# Nanobody mutations against a Bradyrhizobium septentrionale AMP-binding enzyme

The target was an AMP-binding enzyme from Bradyrhizobium septentrionale.

Target sequence: MLLRHPAIAACAIYPLPSELGEDEVAAAVQLRPGHALEAIDVVKHCEGQIAHFAIPRFVRIVTEMPLTENGKIRKVVLRDAGMTADIWDREAAGYKPRR

Starting nanobody, numbered sequentially along the chain: QVQLQESGGGLVQAGGSLRLSCAASGTIFGIYIGGWYRQAPGKERELVAGIDRGGRTEYADSVKGRFTISRDNAKNTVYLQMNSLKPEDTAVYYCAVLASDEDEKGPYDFYWGQGTQVTVSS

All structures and binding outcomes here were computed predictions, and none was measured in an assay.

## G106Y and F110W

The mutant with G to Y at position 106 and F to W at position 110 was predicted to grip the target about as tightly as the starting nanobody. Neither could be placed reliably on the target, so contacts could not explain the result of adding aromatic bulk to CDR3. The starting design remained the parent sequence.

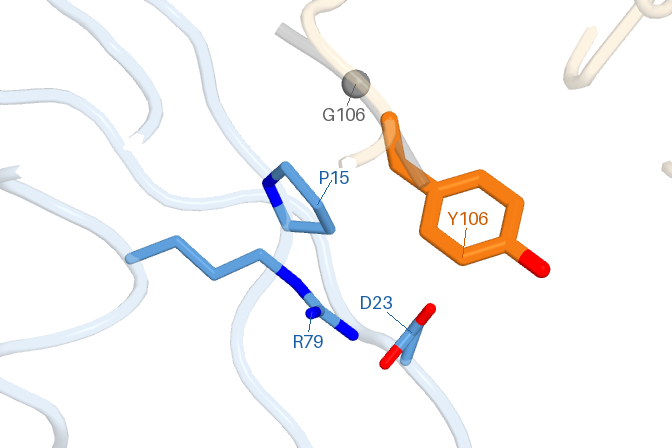
G106Y is shown with target P15, D23 and R79, with the old side chain gray, the new one orange and target residues blue. These views use one predicted model apiece and draw its polar contacts as dashes; the description keeps to bonds found in a majority of the models.

## D109T and F110L

The predicted effect of D to T at position 109 and F to L at position 110 was unfavorable. CDR3 lost a negative charge and an aromatic ring, but without a dependable pose neither loss could be tied to a contact. Both mutations were dropped.

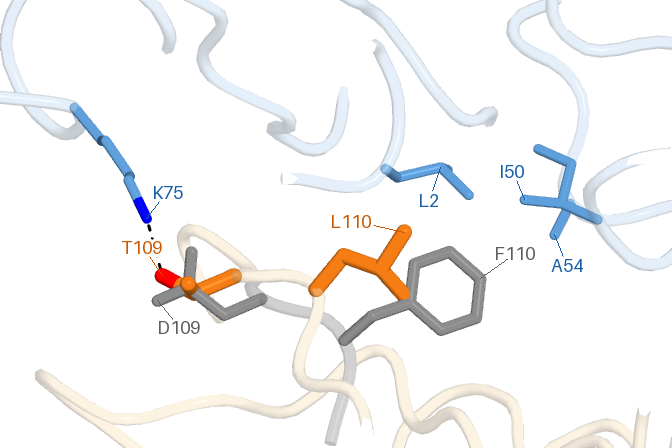
F110L and D109T are shown with target L2, I50, A54 and K75.

## E58F and P107V

After E to F at position 58 and P to V at position 107, the binder was expected to hold the target more loosely than the parent sequence did. The placement of these hydrophobic side chains, in CDR2 and CDR3 respectively, was too uncertain to explain the decline. Neither was kept.

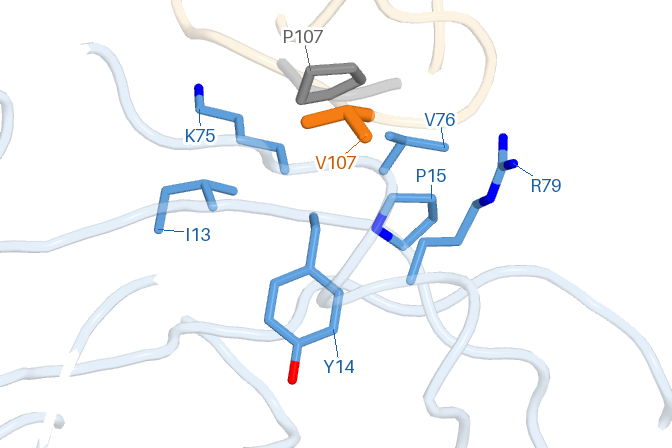
P107V is shown with target I13, Y14, P15 and K75.

## I33V and R56S

Predicted binding improved with I to V at position 33 and R to S at position 56. The nanobody now took a defined pose, with V33 in CDR1 resting against target F53 and A54, and S56 in CDR2 against target F53. Both side chains were shorter, which may have let the loops approach this target helix, though their contributions were not separated. This mutant became the parent sequence.

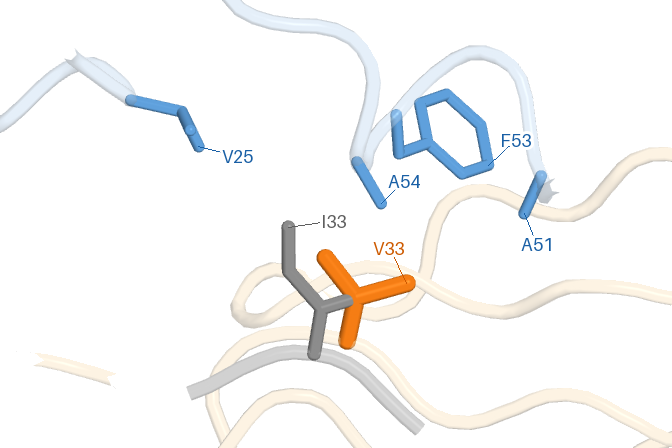
I33V is shown with target V25, A51, F53 and A54.

## Y32T and F110L

When Y to T at position 32 and F to L at position 110 were introduced, the computed verdict was a large impairment. In the parent sequence, Y32 in CDR1 had hydrogen-bonded to the backbone of target D23 and lain against D23 and V25. Binder F110 had covered target L2, I50 and A54, a nonpolar patch suited to a broad ring. The mutant had no reliable pose, perhaps because the smaller side chains covered too little of these surfaces, and it was discarded.

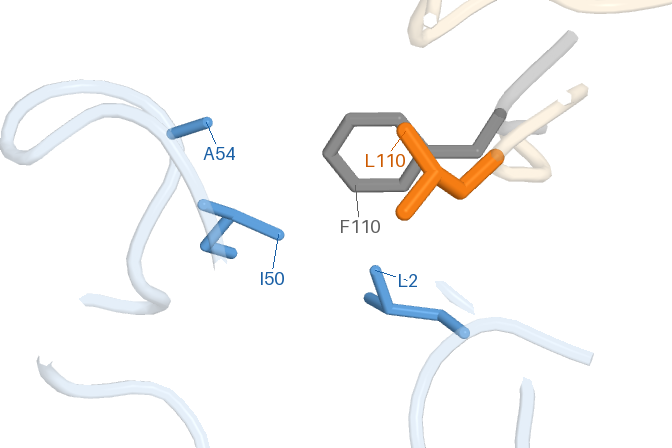
F110L is shown with target L2, I50 and A54.

## I51R, R53Y, D109A and F110L

Together, I to R at position 51, R to Y at position 53, D to A at position 109 and F to L at position 110 made a far poorer predicted binder. Binder I51 and R53 had only grazed target F53 and D23, respectively, whereas D109 had formed a salt bridge with target K75. Losing that charge pair along with the F110 ring plausibly explained why the pose became uncertain, although the CDR2 mutations could also have contributed. The parent sequence was retained.

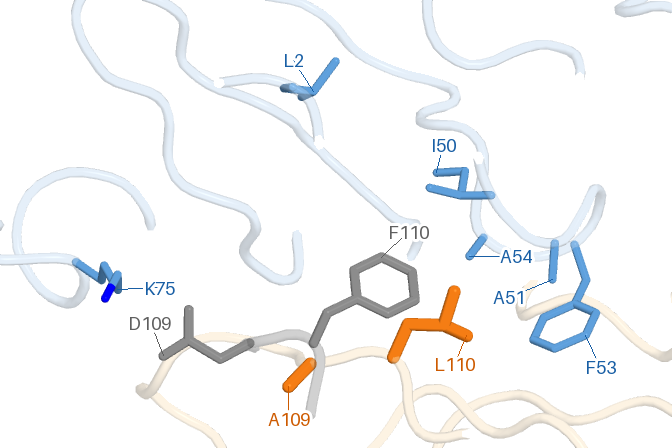
F110L and D109A are shown with target L2, I50, A54 and K75.

## T57V, E58Q, L98Y and F110M

The mutant with T to V at position 57, E to Q at position 58, L to Y at position 98 and F to M at position 110 was predicted to grip far less tightly. Binder T57 had brushed target F53, while E58 had lain along target A51, H52 and F53 and hydrogen-bonded to the H52 backbone. Binder L98 and F110 had both met target A54. No trustworthy pose survived, possibly through crowding by tyrosine or loss of the charge or phenyl ring. All four were dropped.

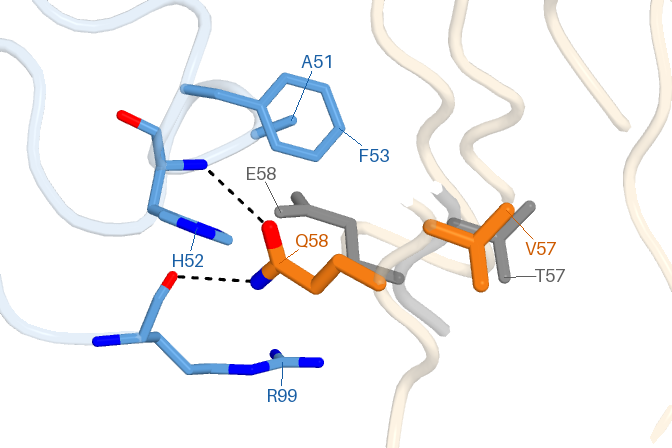
E58Q and T57V are shown with target A51, H52, F53 and R99.

## Y32W and Y108F

The computed effect of Y to W at position 32 and Y to F at position 108 was roughly neutral. W32 lost the hydrogen bond to target D23 but spread across target P15, D23, E24 and V25. F108 kept contact with target P15 and its backbone hydrogen bond to K75, but lost the packing on target I13 and Y14 and the backbone pairing with I13. Gains and losses may have cancelled, and the parent sequence stayed.

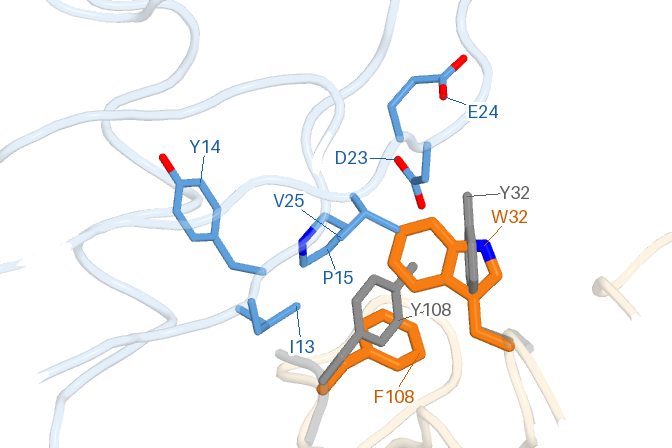
Y108F and Y32W are shown with target I13, Y14, P15, D23, E24 and V25.

## G54Q and P107G

After G to Q at position 54 and P to G at position 107, the binder was modelled as holding on far more tightly. Q54 in CDR2 just reached target E22, where glycine had made no lasting contact. P107 had leaned on target K75, whereas G107 lightly touched target I13, Y14, P15 and K75. A salt bridge between binder D103 and target R79 disappeared.

Such light contacts hardly explained so large a gain. Glycine may have freed CDR3 to settle between the target's strand and helix, but neither mutation was tested alone. Both were carried forward.

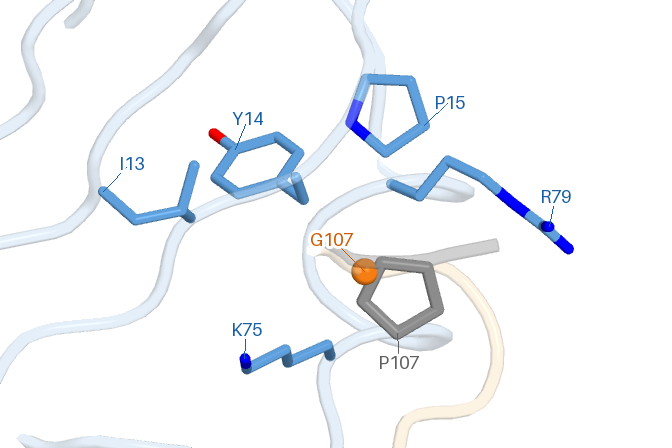
P107G is shown with target I13, Y14, P15, K75 and R79.

## G50P, Y59F, L98M and G106R

Predicted binding was greatly impaired by G to P at position 50, Y to F at position 59, L to M at position 98 and G to R at position 106. P50 pressed more fully on target A51 and F53, and M98 added target I13. However, position 59 lost its backbone hydrogen bond to target R99, and position 106 its light contacts with target P15 and R79. Binder Y37 also left target I50, and E58 lost target A51 and its bond to the H52 backbone. Proline may have displaced those neighbours, and arginine may have suited the basic K75 helix poorly. None was kept.

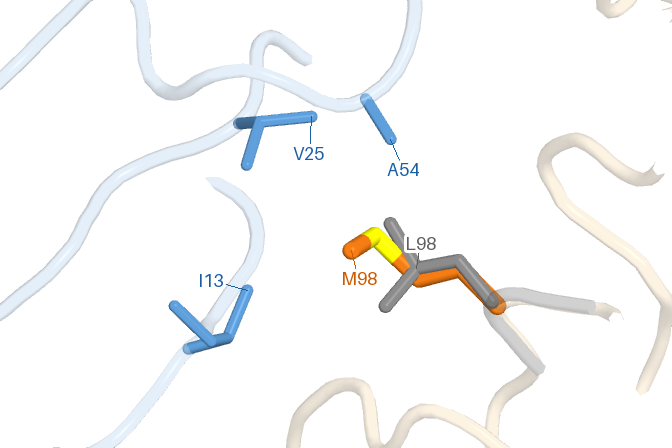
L98M is shown with target I13, V25 and A54.

## K105G and G107L

With K to G at position 105 and G to L at position 107, the prediction was a large impairment. Position 105 exchanged a faint contact with target V76 for one with R79, and L107 packed against target P15, K75 and R79. Binder Y108 lost its backbone pairing with target I13, suggesting that leucine had wedged the loop away from the strand. Binder E58 also traded a hydrogen bond to the target F53 backbone for one to H52. The parent sequence stood.

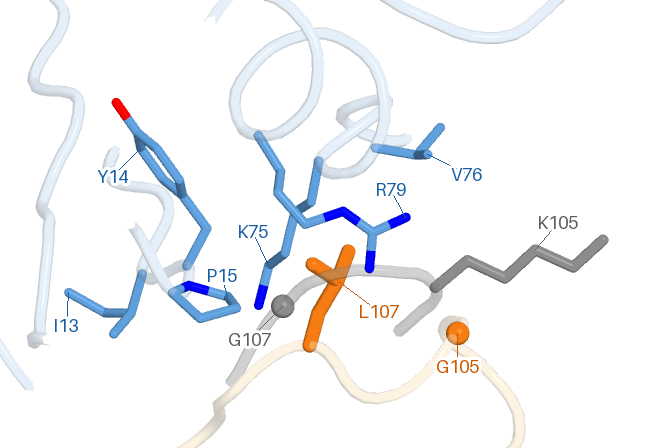
G107L and K105G are shown with target I13, P15, K75, V76 and R79.

## Y59F and G107V

Relative to the parent sequence, Y to F at position 59 and G to V at position 107 made a much poorer predicted binder. F59 again lacked the backbone bond to target R99, while V107 sat against target P15, K75 and V76. As with leucine, fuller contact at 107 accompanied a worse result, consistent with a need for glycine's size or flexibility. The mutation at 59 could have shared the blame, and both were discarded.

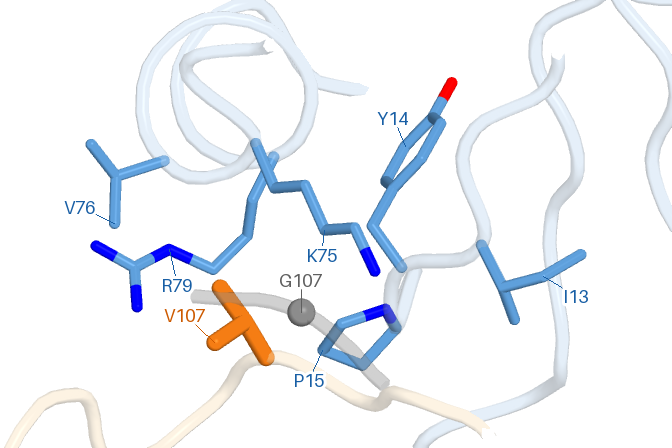
G107V is shown with target P15, K75 and V76.

## Y32H

The mutant with Y to H at position 32 was predicted to grip the target more tightly. Tyrosine had hydrogen-bonded to the target D23 backbone and packed against V25, whereas histidine only skimmed both. The gain belonged to this single mutation, but the contacts did not explain it. A compact polar ring may have fitted more easily beside the target's acidic strand. This became the parent sequence.

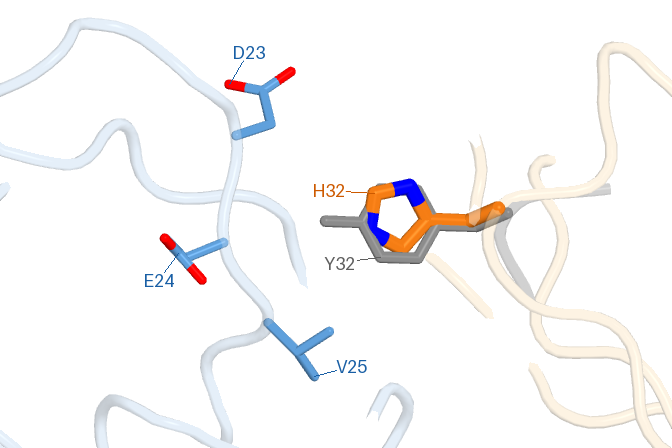
Y32H is shown with target D23, E24 and V25.

## F29D, D52S, Y59N and K105P

The predicted effect of F to D at position 29, D to S at position 52, Y to N at position 59 and K to P at position 105 was favorable. Positions 29 and 59 had no persistent contact before or after, and S52 lay against target F53 as aspartate had. P105 settled on target V76, where lysine had only brushed K75 and V76. Binder L98 gained target I13, while E58 lost its bond to the target F53 backbone.

Removing a charge beside the target's phenyl ring could have helped, as could replacing lysine with nonpolar proline near its basic helix. All four mutations were carried forward, with their individual effects unresolved.

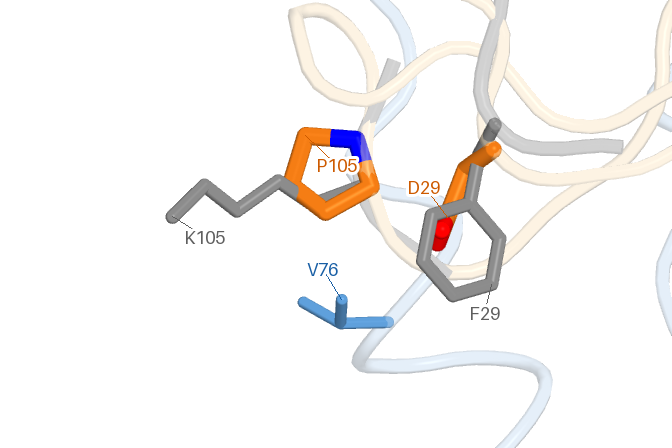
K105P and F29D are shown with target V76.

## S52T, P105F, G106Q and Y108W

After S to T at position 52, P to F at position 105, G to Q at position 106 and Y to W at position 108, the binder was expected to hold on far more loosely. T52 stayed on target F53, F105 lost steady contact, and Q106 took over target V76. W108 kept its backbone hydrogen bonds and extended to target D23, E24 and V25. Meanwhile, binder H32, S56 and L98 lost their packing on target D23, F53 and I13, respectively. The added bulk may have shifted all three loops, and the mutant was dropped.

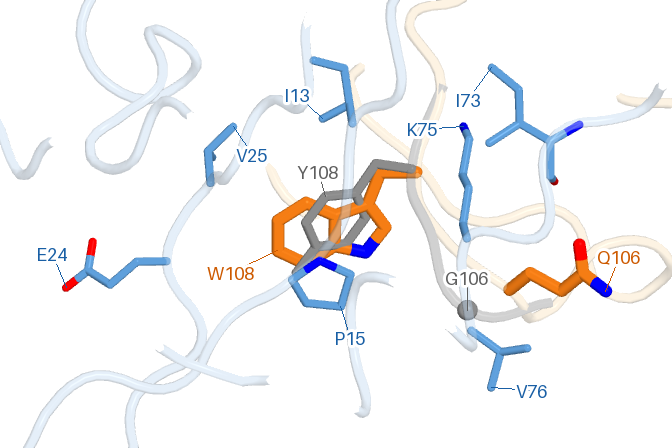
Y108W and G106Q are shown with target I13, P15, E24, V25, K75 and V76.

## S56D and E58S

Predicted binding was essentially unchanged by S to D at position 56 and E to S at position 58. Both new residues still met target F53, but S58 lost glutamate's packing on target H52 and the hydrogen bond to its backbone. Binder H32 also lost its packing on target D23. Those contacts were apparently dispensable here, or D56 compensated. The parent sequence was retained.

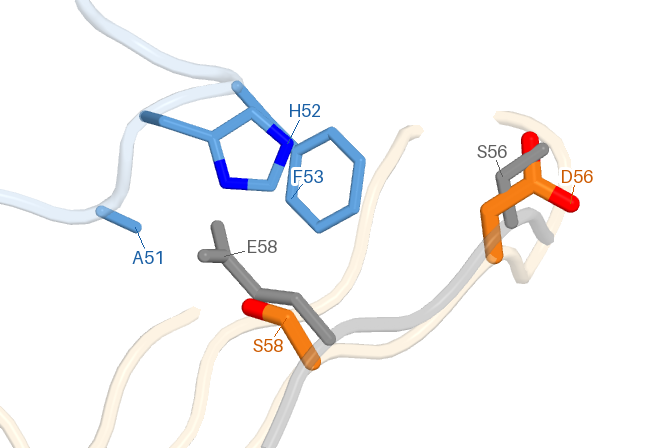
E58S and S56D are shown with target A51, H52 and F53.

## The final design and what the predictions favored

The best design carried F29D, Y32H, I33V, D52S, G54Q, R56S, Y59N, K105P and P107G. It had a confidently modelled interface and was predicted to bind far better than the starting nanobody.

Final sequence: QVQLQESGGGLVQAGGSLRLSCAASGTIDGIHVGGWYRQAPGKERELVAGISRQGSTENADSVKGRFTISRDNAKNTVYLQMNSLKPEDTAVYYCAVLASDEDEPGGYDFYWGQGTQVTVSS

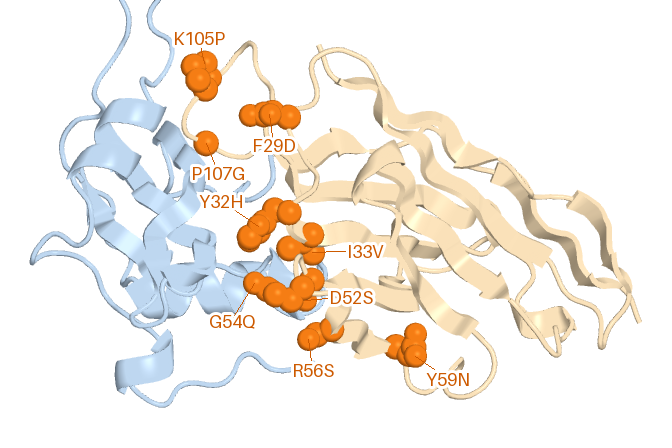
The whole final complex is shown with the target pale blue, the binder pale orange and side chains that differ from the start as orange spheres.

Around target F53 and A54, the predictions favored compact binder side chains: V33, S52 and S56. Larger hydrophobic residues flanked them, with L98 on target I13, V25 and A54, and F110 on target I50 and A54. Framework Y37 and L47 covered target I50 and A51, with Y37 hydrogen-bonding to the A51 backbone. Binder E58 bonded to the target H52 backbone, although serine was tolerated there alongside D56.

Between the target's I13 strand and K75 helix, the predictions favored P105 against target V76, glycines at 106 and 107, and Y108 paired backbone to backbone with target I13. Polar contacts completed the site: binder D109 formed a salt bridge with target K75, while binder R53 and Q54 engaged target E22 through a salt bridge and a hydrogen bond. Histidine at 32, beside target D23, was the only preference isolated by a single mutation.

The predictions disfavored mutants that replaced F110 with leucine or methionine, removed the D109 charge, or put leucine or valine at 107, although each came with other mutations. Once a pose was established, they also disfavored mutants with added bulk in CDR3, whose new local contacts often came with losses elsewhere in the interface.